The binder, a nanobody, covered a surface made of two helical stretches and their neighbouring loops, where basic side chains lay near hydrophobic patches and exposed backbone. This surface belongs to an AlpA family transcriptional regulator from Simplicispira suum, or possibly one domain of it. All structures and outcomes here were predicted by computer, and none was checked by experiment.

Target sequence: MKSHPPEPPSRPITSFPPGALVRTSDICRDPRRGYAGILPIDRSTWHRWVKSGKAPAGRCLAGTSTRVWEIEVVRSLGTMQ

Starting nanobody, numbered sequentially rather than by an antibody scheme: EVQLVESGGGLVQAGGSLRLSCAASGRTSSIYSMGWFRQAPGKERTFVARIIFSIDYTYYADSVKGRFTISRDNAKNTVYLQMNSLKPEDTAIYYCAALVGISRRDDADYWGQGTQVTVSS

Predicted structure:
């Protein structure tokens, strides 16, 4: 029997309030948890974007290894006018 | 359909300043972000600075923070890189780059031909 977690519902871009700080797990899709992500990219793509400068490096919360980005910056990388 | 032309490179002494310009032409209304990359001899091209037009947001590689400033001219499709406190390590060909939409490329959609910056001690 093949086990695969059910695909969760897509999360609308408006589910994060203005000024929210988001982590890689919020930004990226994760099909194993059925998470659509703020952007339709996986973690490895986000990492490559940060290394290449397509995305900013983010900042660590004080005293942690957790990197965060401002939601408005993340949305701007996925938006076309 | 987008062409980028860099200018302003040259030879400058360490501690000096230089301002690079990048003029965009063609279908420039599709450009959402522009930036600068550089490539030293024998090394891969690396990120320097980028500006996101819609929110006027700028960000920089750690090696240039506090010394380099990216800006744009609101009357022209031109971005600038003001380079202060230059070091010999900043010696490279500087490339302008543009993003025109959601792209799976890891760096940029369009590139200029580059302008040489040489910082002497």
């Amino acid at each position: 029997m093949k086990s695969h977690p059910p695909e969760p519902p897509s999360r609308p871009i408006t589910s994060f309030p203005p000024g929210a700080l988001v982590r890689t797990s919020d930004i990226c899709r994760d099909p194993r948890r059925g998470y659509a992500g703020i952007l339709p990219i996986d973690r490895s793509t986000w990492h490559r974007w940060v290394k290449s400068g397509k995305a900013p490096a983010g900042r660590c919360l004080a005293g942690t290894s957790t990197r965060v980005w401002e939601i408005e910056v993340v949305r701007s990388l996925g938006t076309m006018q | 359909e987008v062409q980028l032309v860099e200018s302003g490179g040259g030879l400058v002494q360490a501690g000096g300043s230089l301002r690079l310009s990048c003029a965009a032409s063609g279908r420039t209304s599709s450009i959402y972000s522009m930036g600068w990359f550089r490539q030293a001899p024998g090394k891969e091209r690396t990120f320097v600075a980028r500006i996101i037009f819609s929110i006027d947001y700028t960000y920089y590689a750690d090696s240039v923070k506090g010394r380099f400033t990216i800006s744009r001219d609101n009357a022209k499709n031109t971005v600038y890189l003001q380079m202060n406190s230059l070091k010999p390590e900043d010696t490279a060909i500087y490339y302008c780059a543009a993003l025109v939409g959601i792209s799976r490329r890891d760096d940029a959609d369009y590139w200029g031909q580059g302008t040489q910056v040489t910082v002497s001690s």

At the start, the binder's CDR2 lay over target G53 to P56 and V73, with framework F47 also against G53. CDR3 hydrogen-bonded through backbone to target K54 and S52, and reached R48, G78 and M80. Each mutant was built on the best design so far, the incumbent, and compared with it.

The first mutant, I52V, S54T, Y57F and L99G, was a far poorer predicted binder. Binder Y57 had packed on target P56 and V73, and L99 on target K54, while binder I52 and S54 only grazed the surface. The mutant could not be placed reliably. Glycine removed the leucine's packing surface, but no one replacement could be blamed.

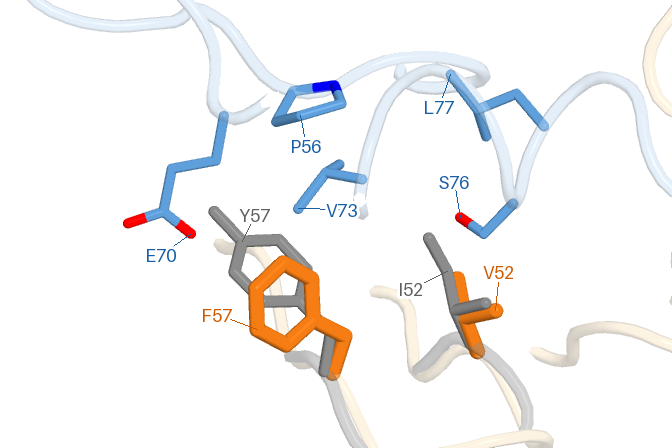
Y57F and I52V laid onto the earlier pose near target P56, V73, S76 and L77, with old side chains gray, new ones orange and target residues blue. In every panel, a dashed line is a polar contact in that particular model; the discussion ignores those that don't recur across predictions.

Y57F, Y59F, D106N and D107W together gave a poorer predicted binder. Binder Y59 had hydrogen-bonded to the backbone of target G53 and K54, and D106 had formed a salt bridge with target R48. Phenylalanine lacks the hydroxyl and asparagine the charge, so either loss may have contributed, though there was no dependable pose to inspect.

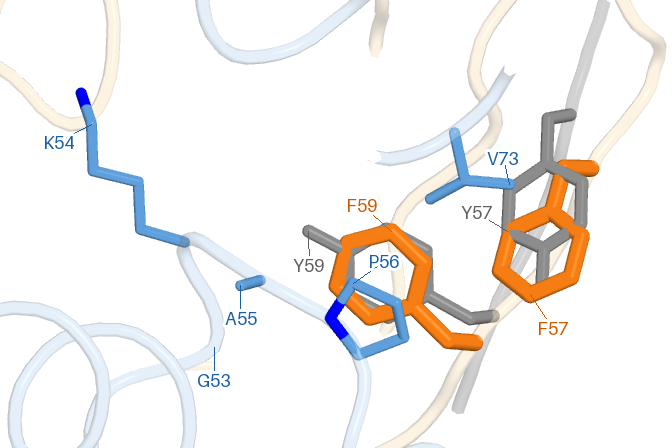
Y59F and Y57F beside target G53, K54, A55, P56 and V73.

With S54R and R104Y, the nanobody was a poorer predicted binder. Binder S54 had only brushed target S76, and R104 had no consistent partner. The mutant's pose was uncertain, and those sparse contacts did not explain the decline.

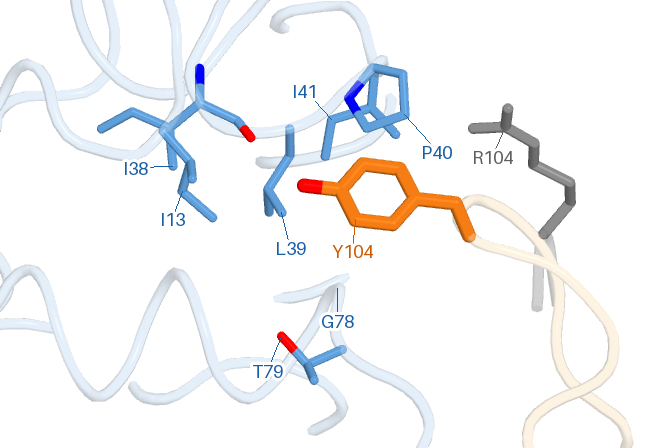
R104Y laid onto the earlier pose near target L39, P40, I41 and G78.

A much poorer predicted binder came from I52L, S54Q, Y59V and R104S, which left no reliable pose. Of the replaced residues, only binder Y59 had made substantial contacts. Valine can neither hydrogen-bond through its side chain nor cover target A55 and P56 as a ring does, making Y59V a plausible but unproven cause.

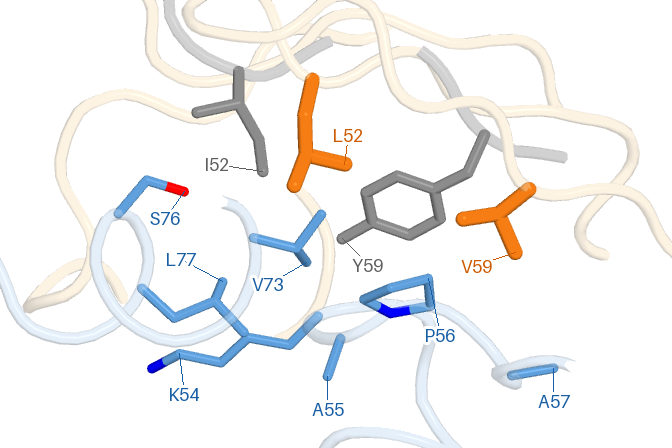
Y59V and I52L near target K54, A55, P56, V73 and L77.

D107L alone made a poorer predicted binder. This CDR3 aspartate had only skimmed target S52 and K54, yet without it the pose became uncertain. A negative charge may suit this basic neighbourhood better than a hydrophobic group does.

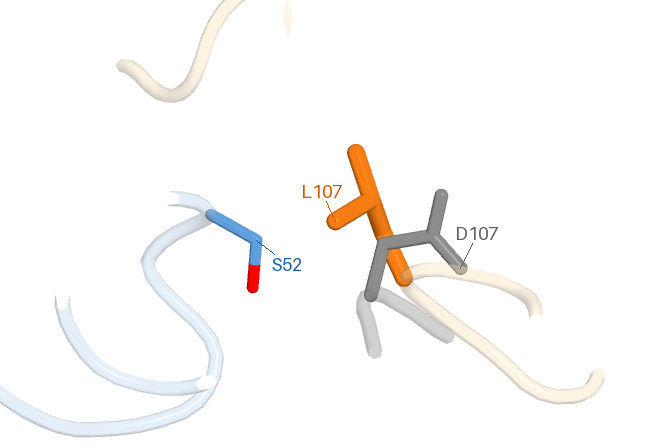
D107L beside target S52.

The mutant carrying Y57L, Y59K, L99G and R104H was a far poorer predicted binder, with no trustworthy placement. It gave up the CDR2 rings that had covered target P56, along with the leucine against target K54. Lysine also brought positive charge toward a basic region, so several explanations were possible.

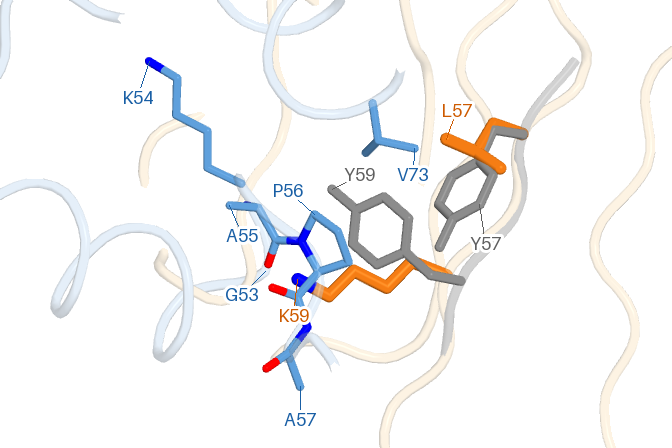
Y59K and Y57L laid onto the earlier pose near target G53 to A57 and V73.

Pairing Y57V with S103D also produced a much poorer predicted binder. Valine was probably too short to span target P56 and V73 as binder Y57 had. Binder S103 had bonded to target K54 through backbone, which aspartate could in principle still do, but no clear pose emerged to separate the effects.

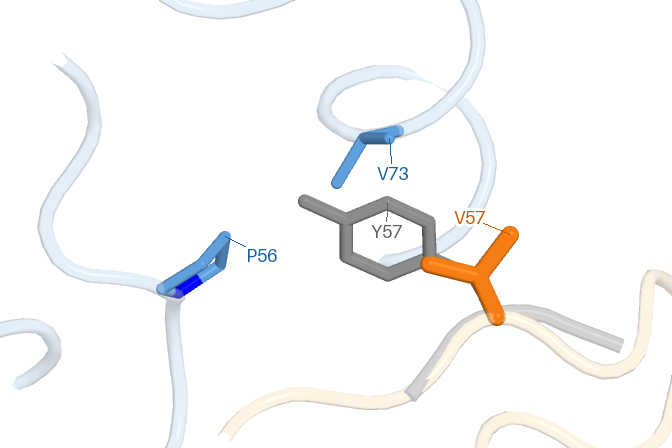
Y57V laid onto the earlier pose beside target P56 and V73.

S54R, I102G, R104Y and A108F made a better predicted binder, which became the incumbent. Where binder R104 had lacked a partner, Y104 packed on target P40, I41, W49 and G78 and hydrogen-bonded to the G78 backbone. Tyrosine suits such a site, offering a broad ring to hydrophobic neighbours and a polar tip. Binder F108 newly packed on target K54, and binder R54 on target Q81, while G102 gave up the isoleucine's packing on target G78 and M80. Binder D106 gained a hydrogen bond to target W49 but lost its bond to S52, and binder R50 lost its bond to target G53.

Since S54R and R104Y had fared worse by themselves, the gain required I102G, A108F or both. One possibility is that glycine left room near target G78 for the tyrosine.

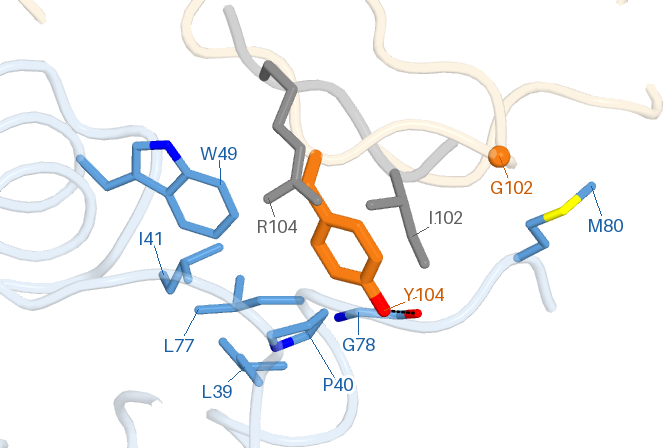
R104Y and I102G among target P40, I41, W49, G78 and M80.

D106G left the nanobody a far poorer predicted binder. The CDR3 aspartate had packed against target R48, paired with its charge and hydrogen-bonded to W49. Glycine offers none of these interactions and can loosen a loop, and the mutant had no reliable pose. As a lone replacement, it argued strongly for keeping this carboxylate.

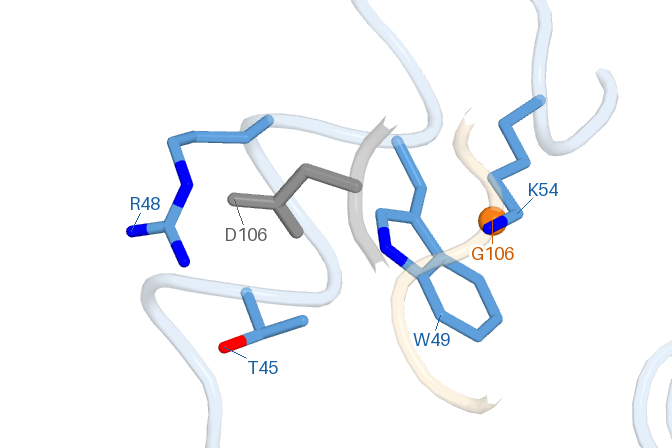
D106G laid onto the earlier pose near target T45, R48, W49 and K54.

R105L was a much poorer predicted binder. Binder R105 had held target K54 through a backbone hydrogen bond, which leucine could also have made, so the contacts did not explain why the pose became uncertain. A branched, hydrophobic side chain may have fitted this part of CDR3 badly.

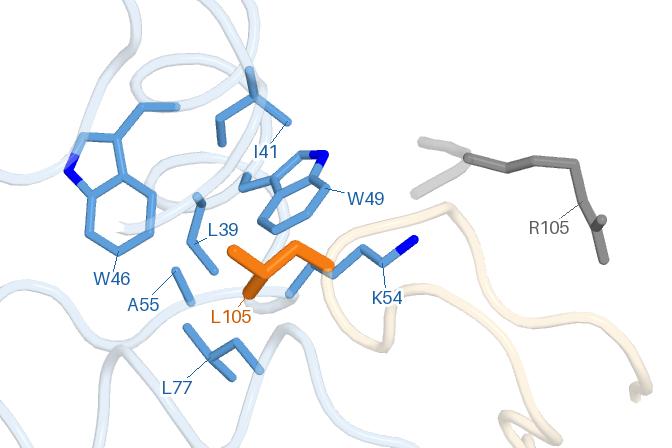
R105L laid onto the earlier pose near target I41, W49, K54 and L77.

R105S yielded a better predicted binder and became the incumbent. Serine kept the backbone bond to target K54, although binder R54 stopped packing on target Q81. The arginine side chain was evidently dispensable. Removing bulk and positive charge near target K54 may have helped, and leucine's result suggested that removing charge alone was not enough.

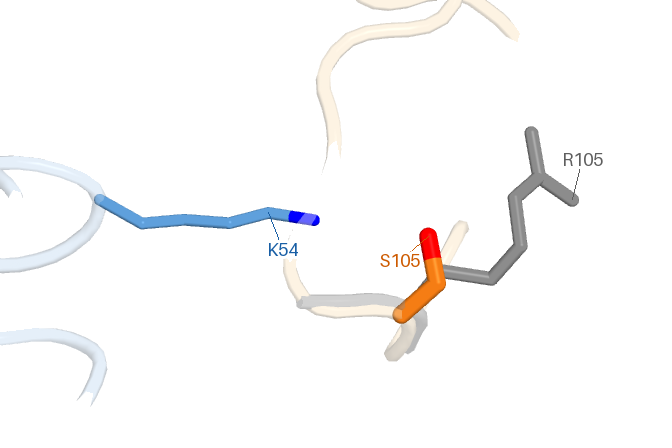
R105S beside target K54.

Tried on this new background, D107L gave a poorer predicted binder. Binder D107 now had a backbone bond to target K54, and leucine kept it. Binder Y32 even gained a bond to the target L77 backbone, and F108 recovered packing on K54 that had lapsed. These contacts did not account for the decline, which again suggested a role for the aspartate's charge or polarity.

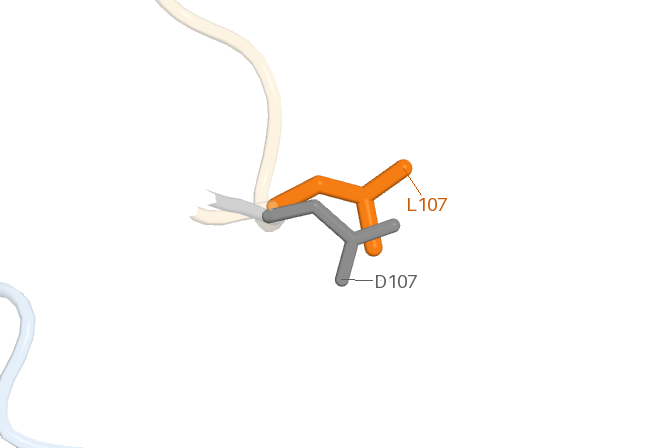
D107L, with no target residue close enough to be drawn.

The combination of Y32S and L99V was a better predicted binder and took over as incumbent. In CDR1, binder Y32 had packed on target M80, whereas serine only brushed T79 and Q81. The shorter V99 still packed on target K54, joined by binder F108. Meanwhile, binder F47 lost packing on target S52, and Y59 lost its bond to the K54 backbone. Smaller side chains may have let CDR3 settle better, but neither replacement could be credited separately.

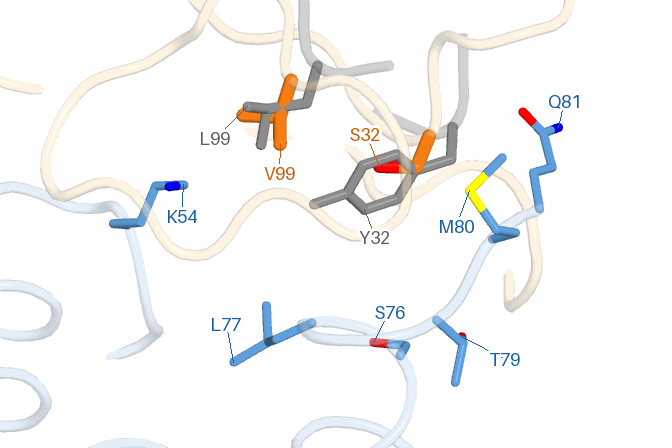
Y32S and L99V near target K54, T79, M80 and Q81.

S29R, Y57V, G101K and Y104D resulted in a far poorer predicted binder that could not be confidently positioned. Aspartate put a charge where binder Y104 had met hydrophobic target P40, I41 and W49, and valine removed the ring over P56 and V73. Long basic side chains also replaced binder S29 and G101, which had grazed the target's C-terminal tail. Any of these might have hurt.

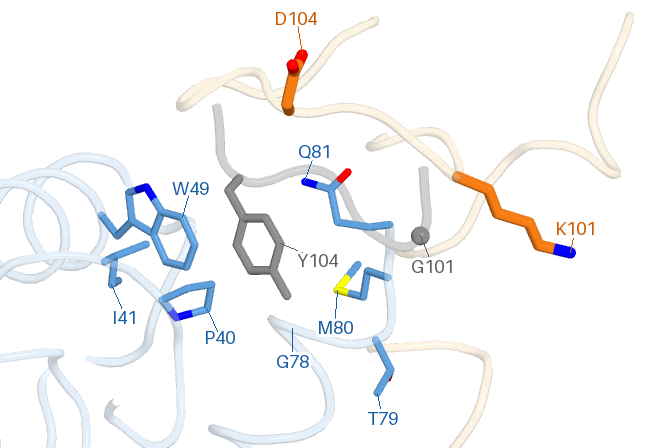
Y104D and G101K near target P40, I41, W49 and G78 to Q81.

By itself, Y59H made a much poorer predicted binder, without a dependable pose. Binder Y59 had packed on target G53, A55 and P56 while hydrogen-bonding to the G53 backbone. Histidine is also aromatic and can donate a hydrogen bond, but it is shorter and more polar, so the site probably needed tyrosine's reach and packing surface.

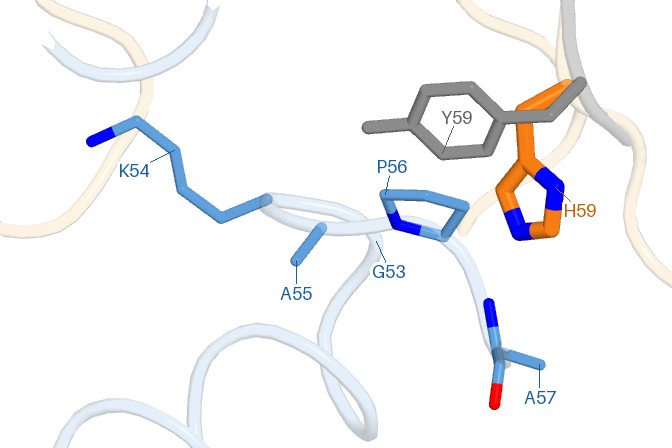
Y59H laid onto the earlier pose near target G53, K54, A55 and P56.

A far poorer predicted binder followed from I52H, G101Q, S105E and D106E, and the modelled nanobody sat in a different pose. Binder E105 exchanged the bond to target K54 for a salt bridge with R11, while E106, lacking the aspartate's hold on R48 and W49, merely brushed R11 and P17. Binder H52 packed on target L21 and bonded to the G19 backbone, and Q101 had no lasting contact. The new interactions apparently did not make up for those abandoned.

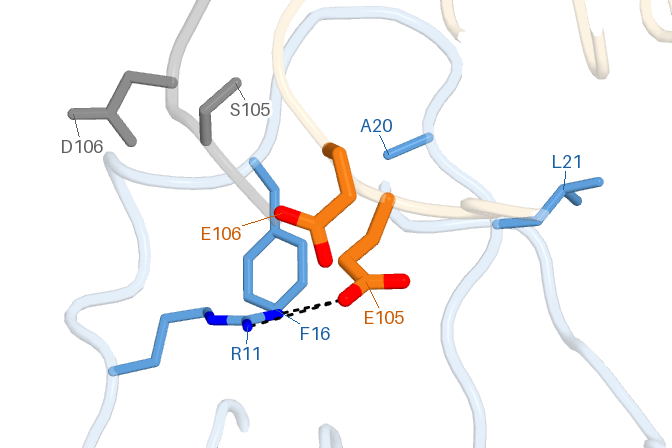
D106E and S105E near target R11, F16, A20 and L21, with the old binder laid onto the new pose.

I55T, Y59F, Y104L and D107S added up to a much poorer predicted binder. Binder T55 lost the isoleucine's packing on target V73 and only grazed S76. Binder F59 stayed on target A55 and P56 but lost the G53 hydrogen bond, and neighbouring Y57 came off P56. Binder L104 packed only on target W49, and S107 lost the backbone bond to target K54. The interface thinned throughout, so the cost could not be assigned to one replacement.

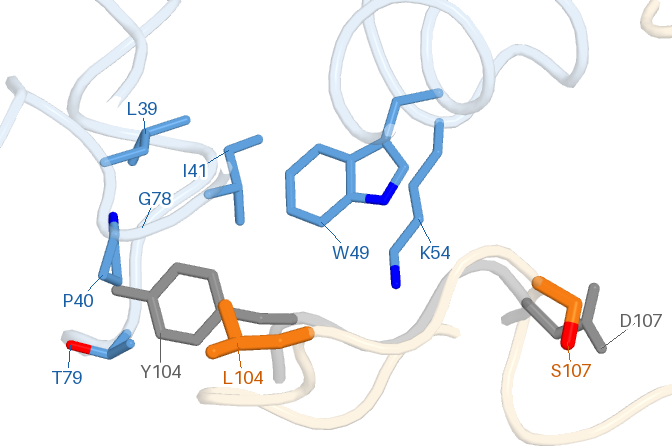
Y104L and D107S near target P40, I41, W49, K54 and G78.

The best design overall was therefore the incumbent carrying Y32S, S54R, L99V, I102G, R104Y, R105S and A108F. It was a far better predicted binder than the start, though confidence in its interface was only moderate.

Final sequence: EVQLVESGGGLVQAGGSLRLSCAASGRTSSISSMGWFRQAPGKERTFVARIIFRIDYTYYADSVKGRFTISRDNAKNTVYLQMNSLKPEDTAIYYCAAVVGGSYSDDFDYWGQGTQVTVSS

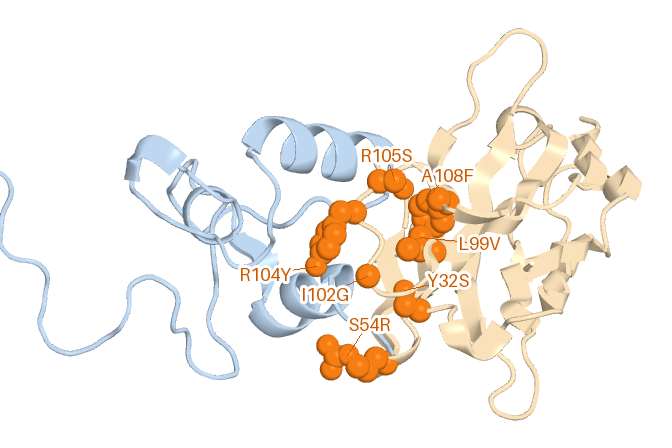
The whole final complex, with the target pale blue, the binder pale orange and side chains that differ from the start as orange spheres.

Against this target, the predictions favored tyrosine at binder position 59, to cover target A55 and P56 and reach the G53 backbone, and aspartate at 106, to engage target R48 and W49. They also favored binder Y104 against target P40, I41, W49 and G78, with G102 and F108 accompanying it, and binder I55 and Y57 over target V73, although these were tested only in combinations. Target K54 was best surrounded by packing from binder V99 and F108 and by backbone bonds from a small polar S105 and an acidic D107. The models disfavored leucine at binder 105 or 107, removal of the D106 side chain, and smaller substitutes for the interface tyrosines at 57, 59 and 104.